# Mutating a minibinder against a bacterial DUF4157 domain-containing protein

Target, a bacterial DUF4157 domain-containing protein: MISSEQLERLLPLACEWAEQQEKFILENGVPLDREYKNFASSIGVQDIGRVRLLKVDEIPAPKNPQLKSAAEVLGLIGKYTLAITYRHGIYVRADHWYDKKLVVHELCHTMQYERLGGIQPFLEQYLSECLSEGYTNSKLEQEAVIMERLISKHF

Starting minibinder: DNERERNALIYFLRGILDNEDLSPEEIAARLVKNYPDEFADVDEEELAKLIRLMRRFIADGGPNVVKVVTRMFAAFMRGEGMETIEKYARQ

Modelled complex:
């Protein structure tokens, strides 16, 4: 269980981790193909050309034990995590690399990062929503789910 | 304000997607009842017309569906008429 005081202490560490992960993904990932660029455009991603997808066997976890534990409690990482977005960098687990619905969902988070003005304002709002309402009821997560449903209705 | 507009869009789209067996009139009535802050200034009959129109575009789908639906909803919430809103569907 994570208190709001613990979240405030962890937020700078979470931002630093997210920045490091984005940098790594942007350096090592692949750009969106035409189909994914069209989905990103429909969602409202601005800097579509910057987006990178990086295939991984396991989603990397933070080394800091308190940050890792907080991310697991909030449902951001764990054995069920198939993908995660750090602004324009997206990790996708290898066994779900071709899952279009999953990638569309993560592109919605890229749009949200852009709309909110970067890593820190996104994480402040996302973690606050997860803490107050739970992960499933977060408005940022509900928005991503609804956009995914619209695009994937005819997959 | 941007929060309210985003929430209204989420509730609107969820209302449509979760209730495919309800009429547009039933969906509109539920939205106005359940989310009075987000739909306070919305004419329920006009909201039902928008839902009917949106169902057709959502059923057709395509890579631009989110952009089109979002623009149509925003125009509706600004008070634009259905004729204008239908023009956004052609883009």

All structures and binding effects described here were computed, not measured.

## Design 1: N7->W and I58->F

The binder's N7, in helix 1, rested against target K139, while I58, in helix 3, lay against target L150 and K153. The mutations made for a worse predicted binder, so the starting sequence remained the incumbent, the best design so far. W7 still met K139, but F58 lost K153, suggesting that the ring fitted less well than a branched chain.

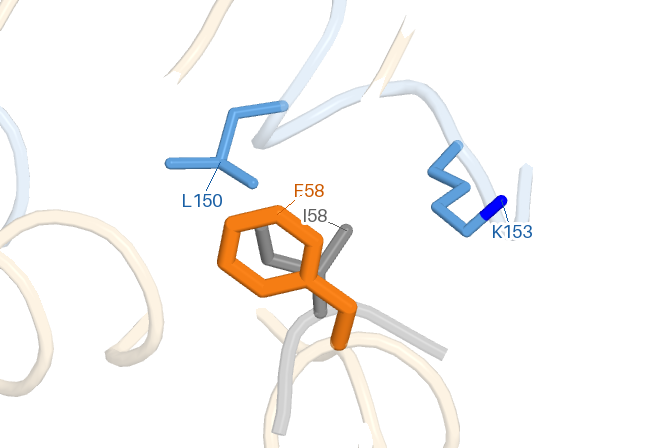
Binder I58->F beside target L150 and K153, with the old side chain gray, the new one orange and target residues blue. The close-ups each come from a single predicted structure, whose polar contacts are dashed; the description keeps to bonds found in a majority of the models.

## Design 2: R14->Q and K67->V

In helix 1, R14 hydrogen-bonded to target Q142 and touched I146. In helix 4, K67 bonded to target S41 and S42. The pair was beneficial for predicted binding and was carried forward. Q14 kept only I146 and V67 only a backbone bond to S42, but binder N64 and V66 gained bonds to the serines. The shorter side chain at 67 may have let this segment settle closer.

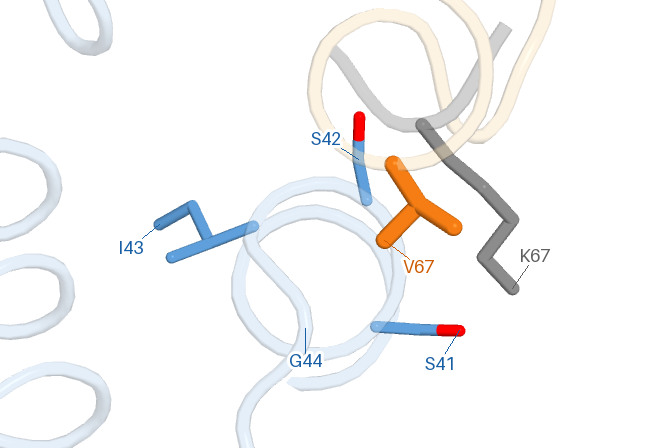
Binder K67->V near target S41, S42, I43 and G44.

## Design 3: R6->Y and Q14->Y

In helix 1, R6 formed a salt bridge with target E129 and touched K139 and E143, while Q14 met I146. With the tyrosines, the incumbent was predicted to remain much the better binder. Both made new hydrogen bonds, Y6 to target K139 and E143 and Y14 to Q142, but these perhaps could not replace the lost charge pair.

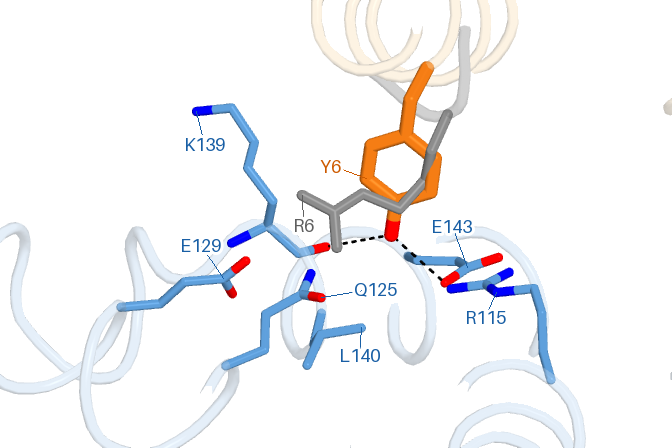
Binder R6->Y among target R115, E129, K139 and E143.

## Design 4: N2->E and E3->Q

At the start of helix 1, N2 had no lasting contact, and E3 sat near the like-charged target E129. With these mutations the binder held the target more firmly in the model, and this design became the incumbent. E2 stayed free, while Q3 hydrogen-bonded to target Q125. Replacing an acid with a neutral amide plausibly relieved repulsion. Binder R6 now paired with target E143.

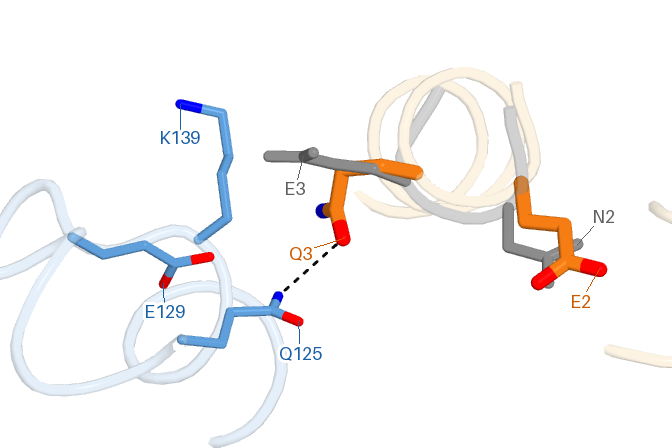
Binder E3->Q and N2->E near target Q125, E129 and K139.

## Design 5: R6->E, L17->F, D18->E and G61->Y

Along helix 1, R6 paired with target E143, L17 lay against I146, R149 and L150, and D18 paired with R149. Loop residue G61 grazed target H154. The set made for a far worse predicted binder, with no reliable placement on the target. An acid facing E143 could have contributed, as could the added bulk.

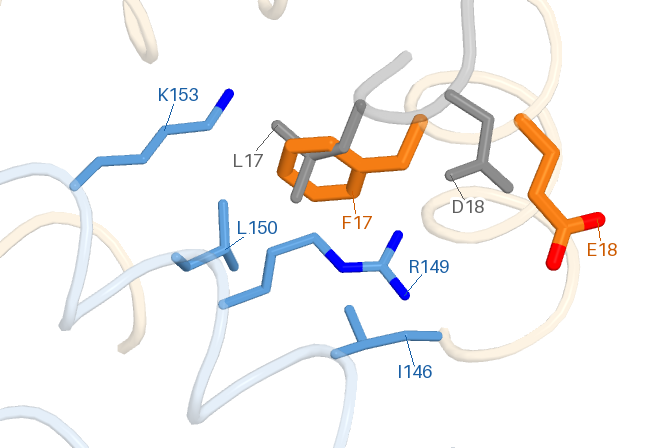
Binder L17->F and D18->E near target I146, R149, L150 and K153.

## Design 6: R6->N, Q14->L, E20->R and I58->F

Binder R6 and loop residue E20 formed salt bridges with target E143 and K153, while Q14 touched I146 and I58 touched L150 and K153. The combination was very harmful to predicted binding. No dependable pose emerged, but removing both charge pairs and putting arginine near a lysine were plausible causes.

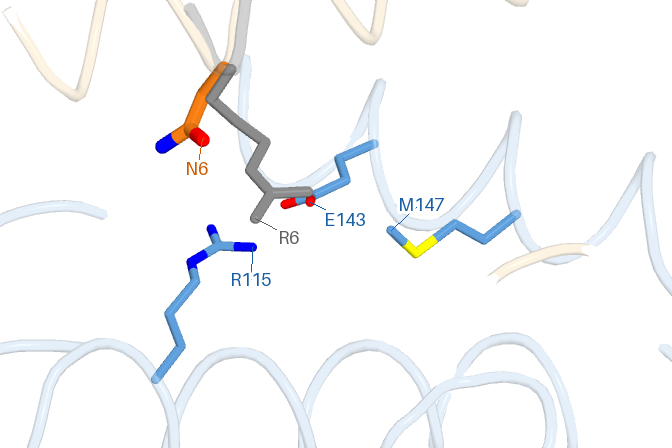
Binder R6->N, overlaid on the incumbent's pose, near target R115, E143 and M147.

## Design 7: Y11->F and N64->Q

Y11, in helix 1, touched target K139. N64, in the loop before helix 4, bonded to target S41 and leaned on S42. The incumbent was expected to stay the better binder. F11 kept K139 and Q64 kept S41, but Q64 left S42, and binder V66 lost its backbone-to-backbone bond there. The longer amide may have disturbed that close fit.

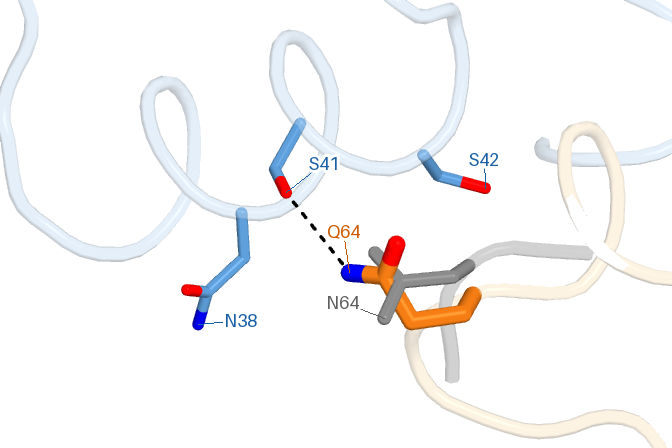
Binder N64->Q near target N38, S41 and S42.

## Design 8: R6->D, A59->L, N64->Y and V67->Y

Binder R6 paired with target E143, A59 in helix 3 brushed H154, and N64 and V67 held the S41–S42 segment. The mutated binder held the target much less firmly in the prediction. D6 paired with target R115 instead, L59 still only brushed H154, and both tyrosines engaged S42. Losing the E143 and S41 bonds may have outweighed these additions.

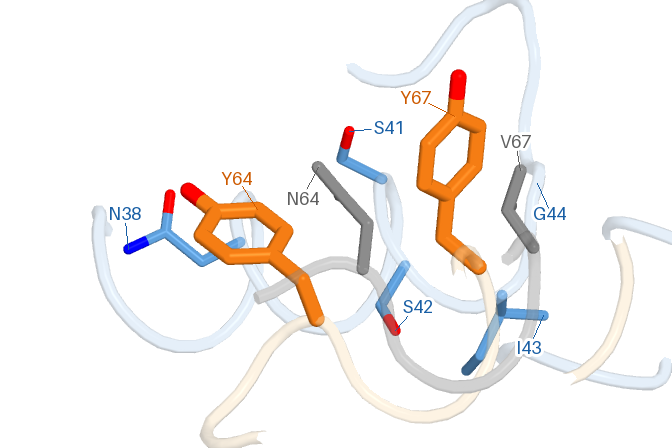
Binder N64->Y and V67->Y near target N38, S41, S42 and I43.

## Design 9: N7->Q, L13->F, D18->T and E20->D

In and just beyond helix 1, N7 touched target K139, L13 met I146 and L150, and D18 and E20 paired with R149 and K153. The mutations made for a much poorer predicted binder, whose position was uncertain. Removing one acid and shortening the other may have undermined both salt bridges.

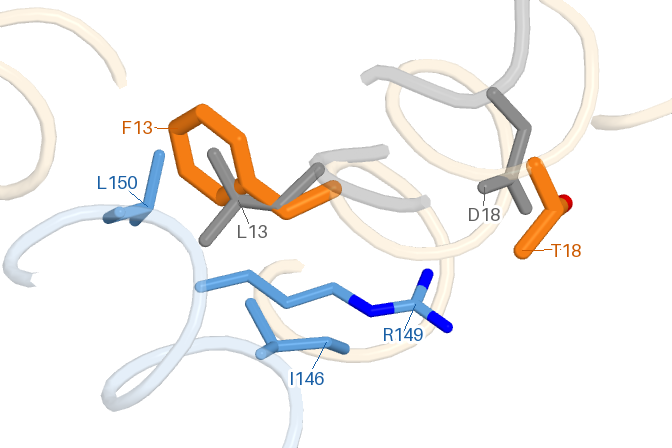
Binder L13->F and D18->T near target I146, R149 and L150.

## Design 10: R6->K, L13->F, N64->K and V65->L

Binder R6 paired with target E143, L13 met I146 and L150, N64 bonded to S41, and V65, in helix 4, touched L150 and I151. The set was harmful to modelled binding. F13 kept its partners, but L65 lost its packing and K64 its hydrogen bond. K6 stayed near the positive target R115 without pairing with E143, suggesting that charge alone could not replace arginine's reach.

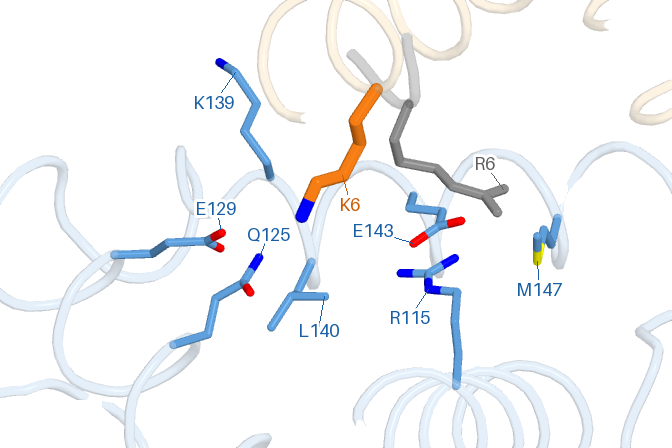
Binder R6->K among target R115, E129, E143 and M147.

## Design 11: R6->V, Q14->N, E20->Q and V67->R

Binder R6 and E20 paired with target E143 and K153, Q14 touched I146, and V67 bonded to the S42 backbone. The incumbent was predicted to remain far ahead. N14 bonded to target R149 and R67 added contact with S42, but V6 merely touched E143 and Q20 had no stable partner. The two lost salt bridges were a likely cost.

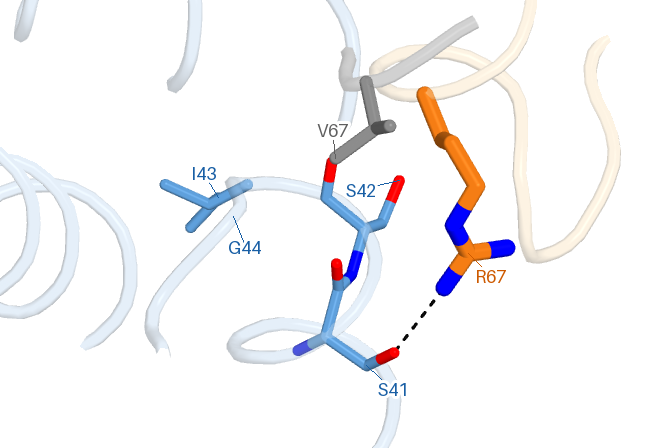
Binder V67->R near target S41, S42, I43 and G44.

## Design 12: L17->I and A59->V

Binder L17 lay against target I146, R149 and L150, with a backbone hydrogen bond to R149, while A59 skimmed H154. The variant held the target far less firmly in the model. V59 gained a backbone bond to H154, but I17 lost R149 altogether. Branching closer to the backbone may have spoiled the fit, although neither mutation was tested alone.

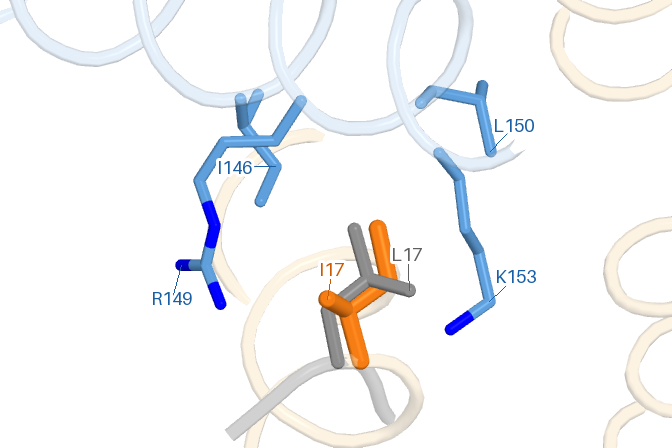
Binder L17->I near target I146, R149, L150 and K153.

## Design 13: R6->M and I58->L

Binder R6 paired with target E143, and I58 spanned L150 and K153. These mutations made for a far weaker predicted binder. M6 touched E143 but had no charge to pair with it, and L58, like F58 earlier, lost K153. Binder L13 and Q14 also shed contacts, suggesting that helix 1 sat less snugly.

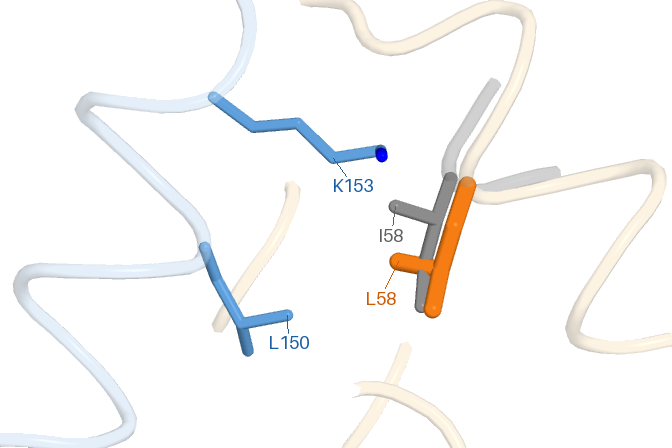
Binder I58->L beside target L150 and K153.

## Design 14: D18->N and E20->Q

Around the end of helix 1, D18 and E20 formed salt bridges with target R149 and K153. The change to amides was very harmful to predicted binding. N18 still hydrogen-bonded to R149, while Q20 hardly reached K153. Because the shapes changed little, this pointed to the value of negative charge at one or both positions.

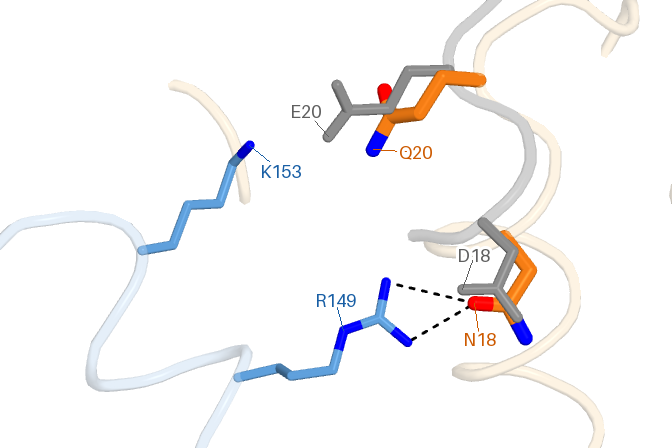
Binder D18->N and E20->Q near target R149 and K153.

## Design 15: L13->M and V65->L

Binder L13 met target I146 and L150, and V65 met L150 and I151. The incumbent was roughly matched in predicted binding and stayed in place. M13 kept both partners, while L65 kept L150 and its backbone bond to S42 but lost I151. These hydrophobic positions seemed to tolerate modest reshaping.

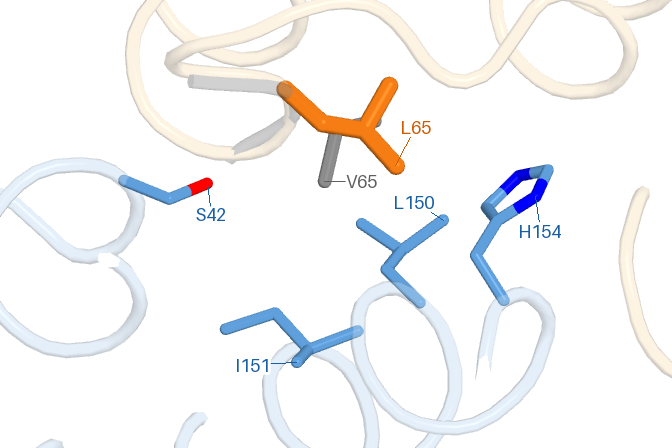
Binder V65->L near target S42, L150, I151 and H154.

## Design 16: L13->R, Q14->R, I58->M and V66->L

Binder L13, Q14 and I58 covered target I146, L150 and K153. V66, in helix 4, nestled among target I43, M147, L150 and I151. The variant was expected to hold the target much less firmly, and had no trustworthy pose. A charge on the hydrophobic patch or crowding at position 66 could have been responsible.

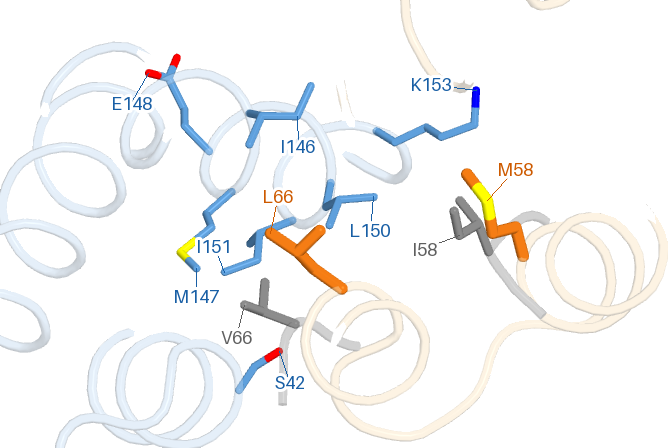
Binder V66->L and I58->M, overlaid on the incumbent's pose, near target M147, L150, I151 and K153.

## Design 17: D1->S, L13->I, V65->L and R71->K

Binder D1, at the chain's start, and R71, in helix 4, had no lasting contacts. L13 met target I146 and L150, and V65 met L150 and I151. The set made for a better predicted binder and became the incumbent. S1 and K71 stayed free, I13 kept both partners, and L65 again lost I151. Binder I10 gained target Q142 and I146, though L17 left I146. Helix 1 may have repacked favorably, but no single mutation could be credited.

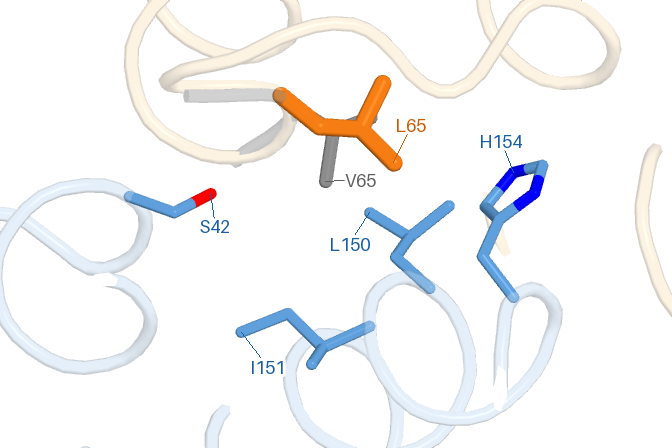
Binder V65->L near target S42, L150, I151 and H154.

## The resulting binder

Design 17 was the best overall, carrying the mutations of designs 2 and 4 as well as its own. It was predicted to bind far better than the start, with a confidently modelled interface.

Final sequence: SEQRERNALIYFIQGILDNEDLSPEEIAARLVKNYPDEFADVDEEELAKLIRLMRRFIADGGPNLVVVVTKMFAAFMRGEGMETIEKYARQ

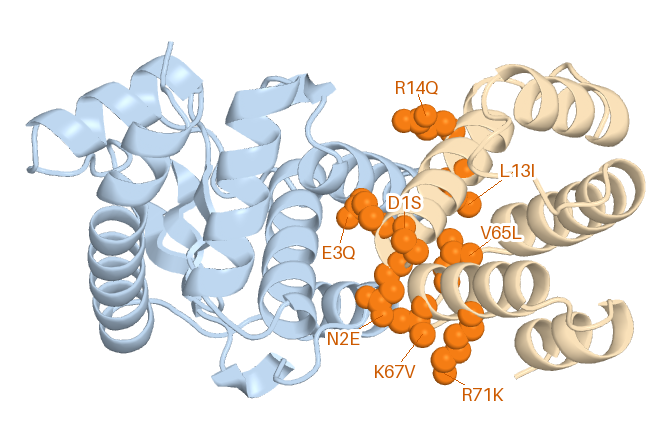
The final complex, with the target pale blue, the binder pale orange and the side chains that differ from the start as orange spheres.

## What this target wants

The predictions favored aliphatic side chains over the target's I146, M147, L150 and I151 patch, supplied by binder I10, I13, L17, I58, L65 and V66. Positions 13 and 65 allowed some variation, whereas every design that altered L17 or I58 fell behind.

Around that patch, they favored complementary charges: binder R6 for target E143, D18 for R149 and E20 for K153. Neutral Q3 suited the neighborhood of target Q125 and E129. At target S41 and S42, the preferred arrangement was binder N64 followed by backbone hydrogen bonds from positions 65 to 67, with a compact valine at 67.

The changes to avoid, by these predictions, were replacing R6, neutralizing the acidic pair, enlarging N64 and putting charge into the hydrophobic patch. Since the mutations always came in groups, these preferences remained inferences.